# A Nanobody on the Strand Face of a Bacterial DUF1905 Domain

The target was a DUF1905 domain-containing protein from bacteria. The surface covered by the binder was built mostly from β-strands, with loops at its edges. Aromatic and aliphatic side chains formed its greasy centre, and charged residues lay around them. A binder for such a surface has to bury the first group without leaving the second unanswered.

The binder was a nanobody, a single antibody domain that makes contact mainly through three loops, CDR1 to CDR3. No molecule described here was made or tested: structures and binding effects alike are computed predictions.

Target sequence: MSQIGVNFKPGDKVIWWKRIPGGDYVYPVAAVVIALTAKRIKIQGDDDGEIVIRFVPPESLQKRESI

Starting nanobody sequence: QVQLVESGGGLVQPGGSLRLSCAASGSISSLLLIGWYRQAPGEQRESVASMTNRGRTMYADSVKGRFTISRDNAKNTVALQMNSLKPEDTAVYYCHAVRLESDRTVHYWGQGTQVTVSS

Predicted starting complex, target first:
């Protein structure tokens, strides 16, 4: 919990590097952190025009402010 | 507001090599990802290789060890070196990029270049 969520908080603007089946391919989705859970981060993102809510591993997220 | 133009496709014998190039122009400073997809007749378009804005490269399992993606920052181009080509690599290859625009990702596609691997 505390170790996983130390770098993220609700409201953070992030890039979700979404994993695509069939390899190590990742695909960037613009998202916002909604909440933290024990092992995952709840985000809301815009996946090619579709609003999605997902629980994702912290290592799949990158803060957009560093871009 | 991003234009992608592919080149380098053609006809090659099995075991041969080709080098594809994608020239990107327009508002390219905020690209998150650039890479290559391919589509064979009657099949879905599939990711082949890509590179993130931090330099991470990614490959489809079917091309690992044979294809190499590289970037020429001076010319704003991304290349795909394709070695040990097989008939199953025959497809239209598309350059693809993802740009961050405000709070959305936007996808750009080139027109495609044909690669044919045949005796």

Residues are numbered sequentially along each chain. In the starting model, the binder's Leu32 (CDR1) lay against the target's Ile15, Trp17, Pro28 and Ile67. Ser50 and Met58 (CDR2) touched Tyr25, and Arg54 (CDR2) lay on Gln62. In CDR3, Asp103 formed salt bridges with Lys13 and Arg64, Arg104 formed one with Asp46, and His107 both hydrogen-bonded to and packed against Tyr27.

## Round 1: Isoleucine in place of Met58

This CDR2 replacement was predicted to be tolerated, with binding about unchanged, and the parent sequence stayed as it was. Met58 had packed on the target's Tyr25 and Val26; isoleucine kept Val26 and exchanged Tyr25 for Asp24. One greasy side chain probably did much the same job as the other.

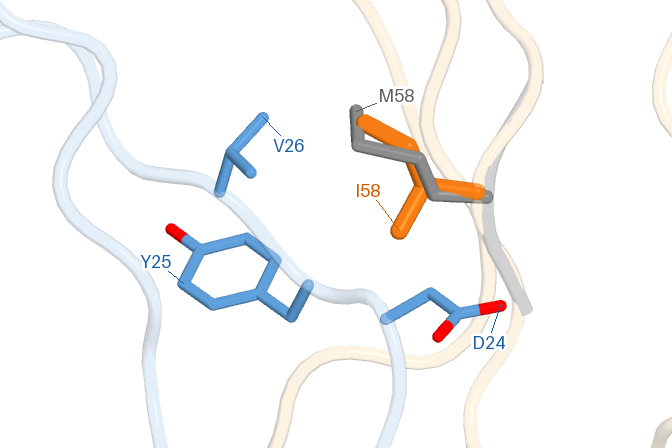
Isoleucine (orange) in place of Met58 (gray), with target residues Asp24, Tyr25 and Val26 in blue. Only one of the repeated predictions is pictured each time, with dashes for its possible hydrogen bonds; some don't hold up in repeat predictions, and the text doesn't count them.

## Round 2: Asparagine in place of His107

The modelled interface improved with this CDR3 replacement, which entered the parent sequence. His107 had hydrogen-bonded to the target's Tyr27 and packed on it. Asparagine kept the hydrogen bond but not the packing, while the binder's Val98 now reached Tyr27. The smaller side chain may have made room for that contact.

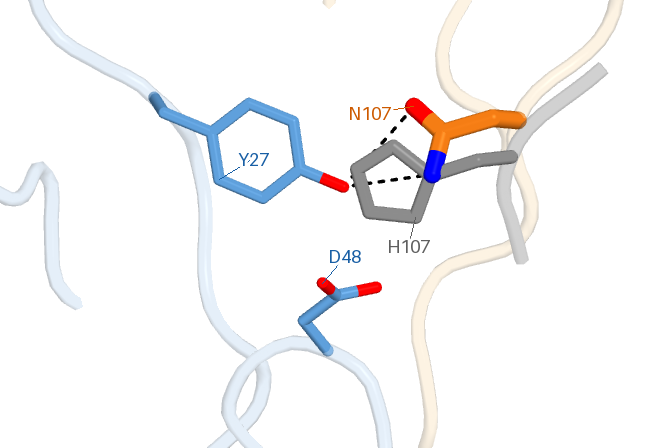
Asparagine (orange) in place of His107 (gray), with target residues Tyr27 and Asp48 in blue.

## Round 3: Isoleucine in place of Ser50 and valine in place of Thr105

Together, these replacements in CDR2 and CDR3 weakened predicted binding, and neither was kept. Isoleucine at 50 moved from the target's Tyr25 to Val26. Valine at 105 lost Thr105's packing on Val29, leaving only light touches nearby. The binder's Arg56 and Val98 also lost contacts, with Val26 and Tyr27 respectively. The pair cannot be separated, though the bulkier residue at 50 may have disturbed its neighbours.

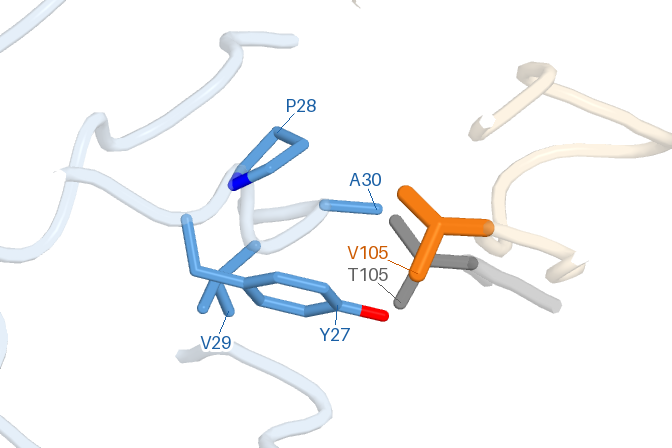
Valine (orange) in place of Thr105 (gray), with target residues Tyr27, Pro28, Val29 and Ala30 in blue.

## Round 4: Valine in place of Met58

Predicted binding was essentially level with the parent sequence, which was retained. The shorter valine still packed on the target's Asp24 and Tyr25 but gave up Val26. Elsewhere the binder's Leu33 gained Trp17 as Arg56 lost Val26, so small gains and losses may have cancelled.

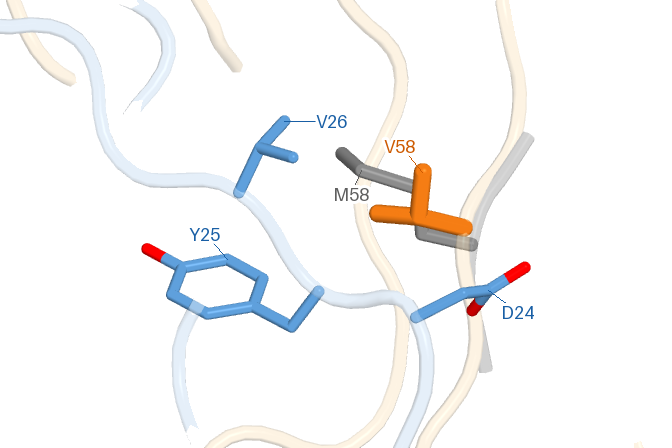
Valine (orange) in place of Met58 (gray), with target residues Asp24, Tyr25 and Val26 in blue.

## Round 5: Isoleucine in place of Leu32

This CDR1 replacement was predicted to be severely damaging and was dropped. Leu32 had packed on the target's Pro28. With isoleucine, the model could not settle on a trustworthy placement, so there were no new contacts to interpret. The two side chains are equally greasy and similar in size, which suggests that shape mattered here.

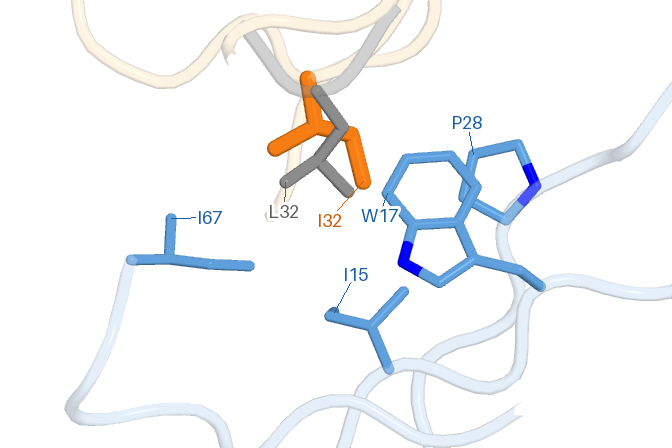
Isoleucine (orange) in place of Leu32 (gray), with target residues Ile15, Trp17, Pro28 and Ile67 in blue.

## Round 6: Threonine in place of Arg54

The shorter CDR2 side chain performed about as well in silico, and the parent sequence did not change. Arg54 had lain against the target's Gln62, which threonine only grazed. Arginine's contact there was probably worth little, since losing most of it cost nothing noticeable.

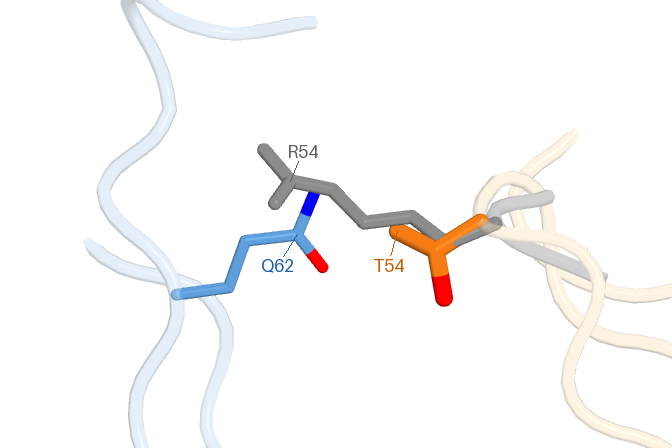
Threonine (orange) in place of Arg54 (gray), with target residue Gln62 in blue.

## Round 7: Tyrosine in place of Arg54

At the same position, tyrosine outperformed the parent sequence in silico and was carried forward. It left the target's Gln62 and packed on Trp17, where the binder's Leu32 joined it. The backbone of Ala60 gained a hydrogen bond to Tyr25, while Thr105 lost its packing on Val29. An aromatic ring is a natural partner for tryptophan, which probably explains the gain.

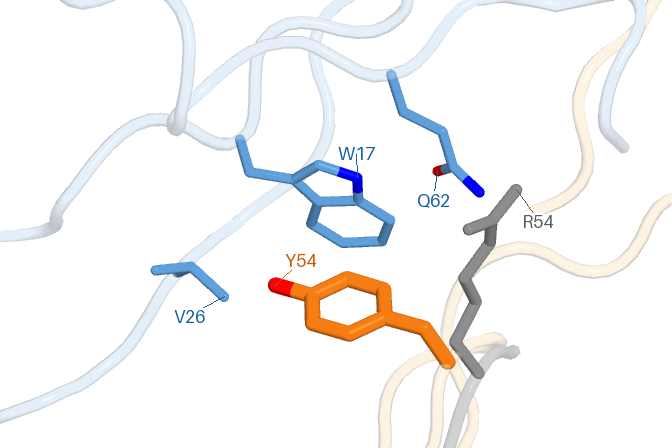
Tyrosine (orange) in place of Arg54 (gray), with target residues Trp17, Val26 and Gln62 in blue.

## Round 8: Serine in place of Tyr59

Removing this large CDR2 side chain left predicted binding about the same, and the parent sequence stood. Tyr59 had only skimmed the target's Tyr25, and serine made no lasting contact. There was little side-chain contact to lose.

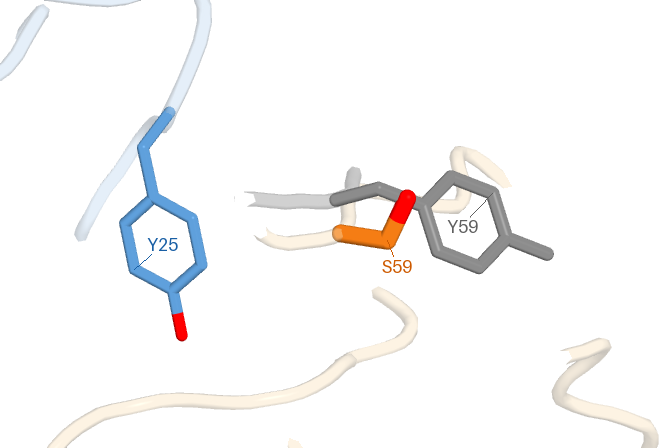
Serine (orange) in place of Tyr59 (gray), with target residue Tyr25 in blue.

## Round 9: Aspartate in place of Ser50 and isoleucine in place of Val98

The modelled interface deteriorated with this CDR2 and CDR3 pair, which was not kept. The direct contacts hardly changed: residue 50 still brushed the target's Tyr25, and residue 98 still packed on Tyr27 and Pro28. The losses came elsewhere, in Leu32's packing on Trp17 and Asn107's hydrogen bond to Tyr27. Aspartate's charge beside an aromatic residue is one possible cause, but the pair was not separated.

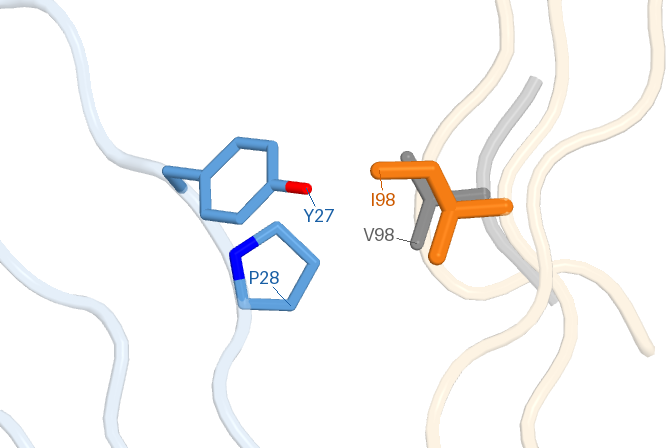
Isoleucine (orange) in place of Val98 (gray), with target residues Tyr27 and Pro28 in blue.

## Round 10: Tyrosine in place of Asn53

A second tyrosine in CDR2 was neither clearly advantageous nor damaging by prediction, and it was not adopted. Asn53 had barely met the target's Trp17 and Gln62. Tyrosine packed on Trp17 and Ile67 and hydrogen-bonded to Gln62, while the neighbouring Tyr54 gained contacts with Met1. Leu32, however, lost both Ile15 and Trp17, which may have offset the new contacts.

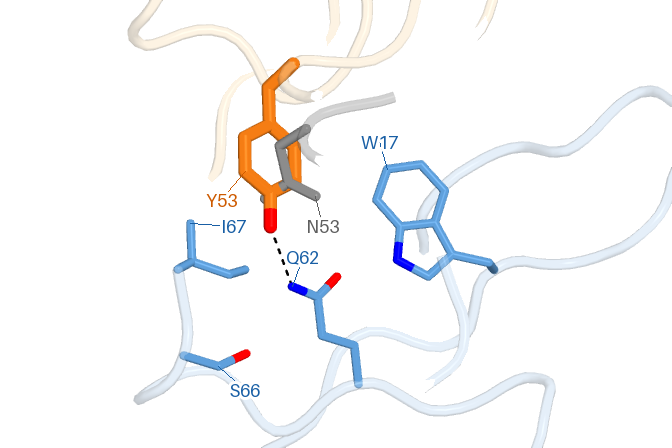
Tyrosine (orange) in place of Asn53 (gray), with target residues Trp17, Gln62, Ser66 and Ile67 in blue.

## Round 11: Glutamate in place of Thr52

Predicted binding became far weaker with this CDR2 replacement, and the parent sequence was kept. Glutamate still packed on the target's Trp17, as Thr52 had, but Leu32 and Tyr54 both lost that tryptophan. Arg56 also lost its hydrogen bond to the backbone of Asp24. A salt bridge between the binder's Lys64 and Asp24 did not make up for this. A negative charge probably sat poorly in this greasy cluster.

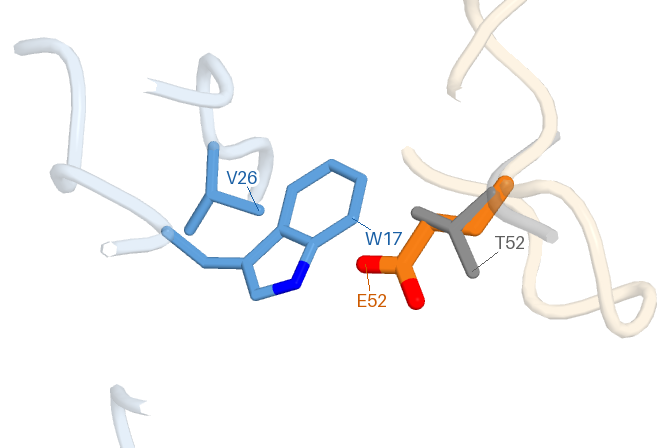
Glutamate (orange) in place of Thr52 (gray), with target residues Trp17 and Val26 in blue.

## Round 12: Glycine in place of Ser50 and glutamine in place of Thr105

This pair was predicted to be advantageous, and both replacements joined the parent sequence. Glycine, like Ser50, only brushed the target's Tyr25. Glutamine did much more than Thr105: it packed on Tyr27 and Val29, and its side chain hydrogen-bonded to the backbone of Ala30 and Asp46. Leu32 and Leu100 each lost a contact, with Trp17 and Ile15. The new contacts point to glutamine, but the pair was tested only together.

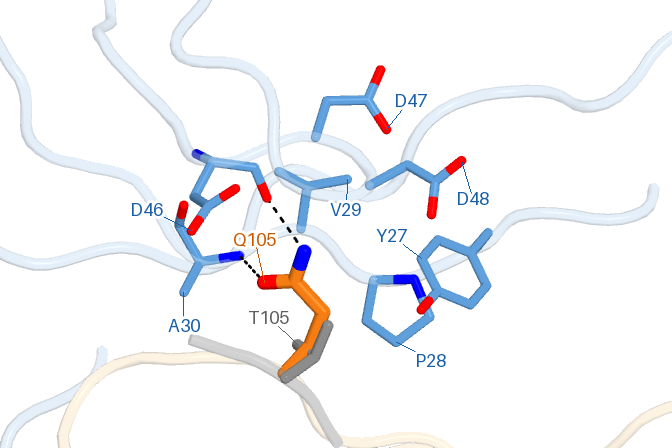
Glutamine (orange) in place of Thr105 (gray), with target residues Tyr27, Pro28, Val29, Ala30, Asp46, Asp47 and Asp48 in blue.

## Round 13: Leucine in place of Tyr54 and threonine in place of Gln105

The double replacement underperformed the parent sequence in silico and was rejected. Leucine lost Tyr54's packing on the target's Trp17 and merely grazed Gln62. Threonine gave up both backbone hydrogen bonds and kept only light contacts. Either loss could have contributed; the round does not say which weighed more.

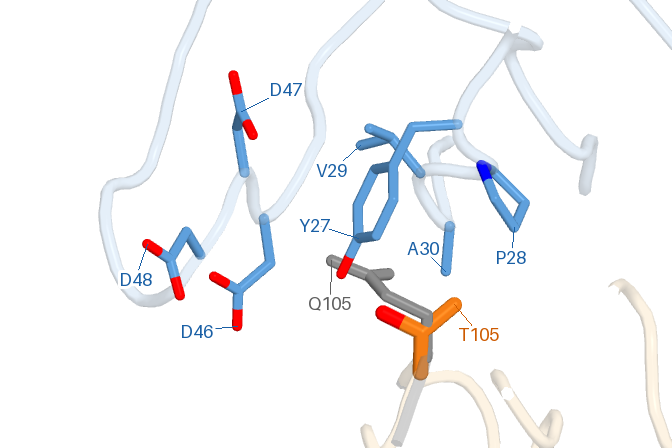
Threonine (orange) in place of Gln105 (gray), with target residues Tyr27, Pro28, Val29, Ala30, Asp46, Asp47 and Asp48 in blue.

## Round 14: Leucine in place of Tyr59 and phenylalanine in place of Leu100

Predicted binding was weaker with this CDR2 and CDR3 pair, and the parent sequence remained. Leucine at 59 kept one of two backbone hydrogen bonds with the target's Asp24. Phenylalanine held Leu100's contact with Arg64 and added Ala30, yet the binder's His96 lost Tyr27. The larger ring may have crowded CDR3, though the contacts do not settle the matter.

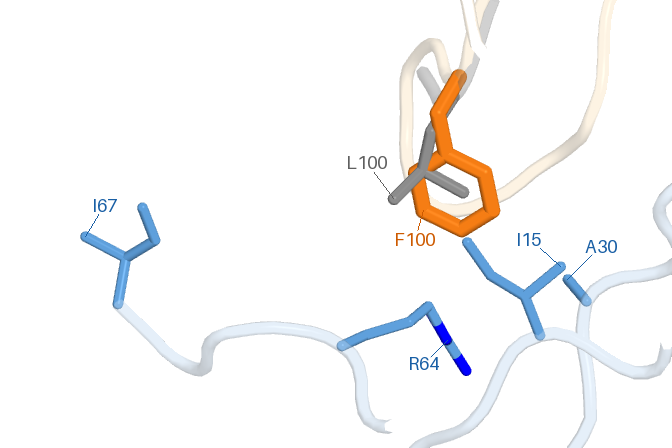
Phenylalanine (orange) in place of Leu100 (gray), with target residues Ile15, Ala30, Arg64 and Ile67 in blue.

## Round 15: Serine in place of Asn53 and threonine in place of Gln105

This combination was predicted to be damaging, and neither replacement was kept. Serine lost Asn53's hydrogen bond to the target's Gln62. Threonine still packed on Val29 but lost Tyr27 and the hydrogen bonds to the backbone of Ala30 and Asp46. Fewer polar contacts probably hurt, without showing which position mattered more.

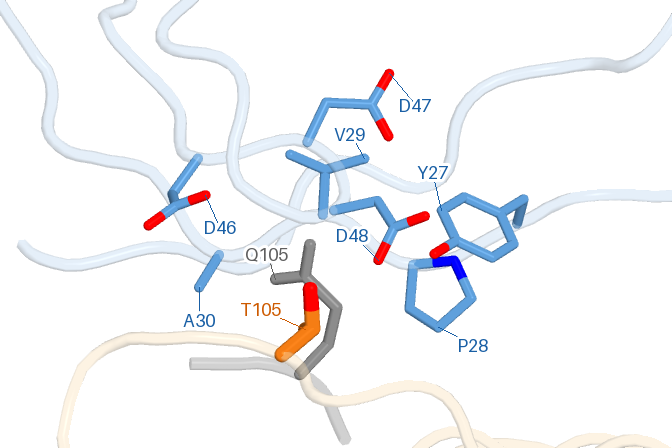
Threonine (orange) in place of Gln105 (gray), with target residues Tyr27, Pro28, Val29, Ala30, Asp46, Asp47 and Asp48 in blue.

## Round 16: Alanine in place of Asn53 and phenylalanine in place of Tyr59

The two CDR2 replacements together left predicted binding about level, and the parent sequence was unchanged. Alanine lost the hydrogen bond to the target's Gln62. Phenylalanine kept both hydrogen bonds to Asp24, as expected, because they come from the binder's backbone. Leu32 and Tyr54 lost packing on Ile15 and Trp17, so the contacts alone do not explain why the result held steady.

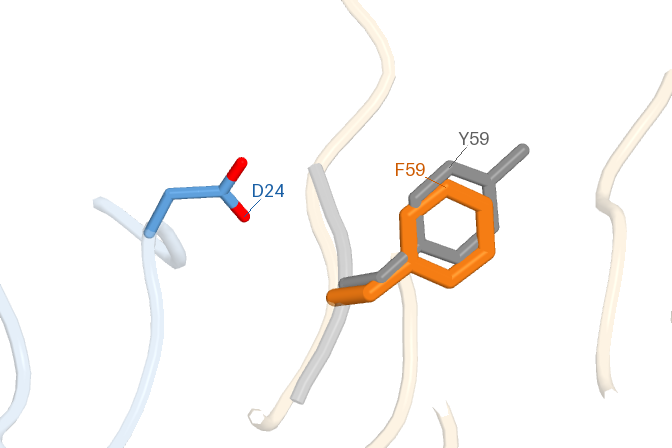
Phenylalanine (orange) in place of Tyr59 (gray), with target residue Asp24 in blue.

## The resulting design

The best design was the parent sequence set in Round 12. It carried Gly50, Tyr54, Gln105 and Asn107, and was predicted to bind far better than the starting nanobody.

Final nanobody sequence: QVQLVESGGGLVQPGGSLRLSCAASGSISSLLLIGWYRQAPGEQRESVAGMTNYGRTMYADSVKGRFTISRDNAKNTVALQMNSLKPEDTAVYYCHAVRLESDRQVNYWGQGTQVTVSS

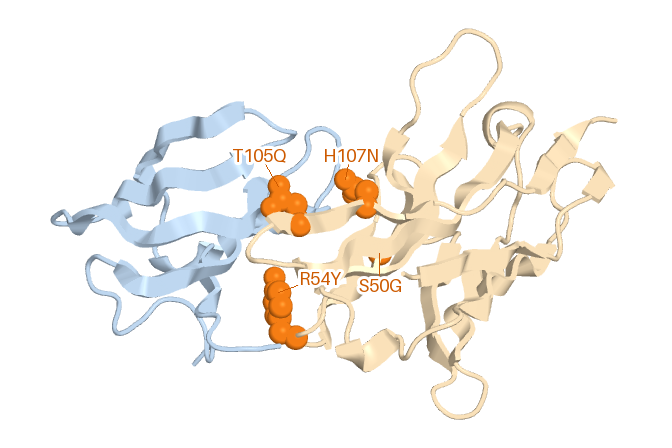
The whole final complex, with the target in pale blue, the binder in pale orange and the side chains that differ from the start as orange spheres.

## What this target wants from a binder

The predictions favored an aromatic side chain at position 54, facing the target's Trp17. Tyrosine there beat arginine, threonine was no better than arginine, and leucine failed only alongside a second change. Position 32 called for leucine itself, since even isoleucine was badly damaging. Position 52, also against Trp17, favored threonine over a charged glutamate.

In CDR3, asparagine at 107 was preferred to histidine for meeting Tyr27. Glutamine at 105 looked valuable for its reach to the backbone of Ala30 and Asp46: it arrived in a successful pair, and both pairs that removed it did worse. It was never tested alone, however. Position 50 seemed to suit a very small residue, as pairs containing isoleucine or aspartate there lost ground, with the same caveat.

Other positions were more forgiving. Position 58 accepted methionine, isoleucine or valine. Position 53 accepted tyrosine, and also alanine when paired with phenylalanine at 59; serine at 59 was tolerated alone. The changes at 98 and 100 appeared only in weaker pairs, so their own effects remain open. The salt bridges from the binder's Asp103 to Lys13 and Arg64, and from Lys64 to Asp24, were present in the final model but never tested by replacement.

Overall, the predictions favored aromatic and well-fitted greasy contacts around Trp17, and neutral polar side chains along the strand from Tyr27 to Ala30. They advised against placing negative charge in the greasy centre.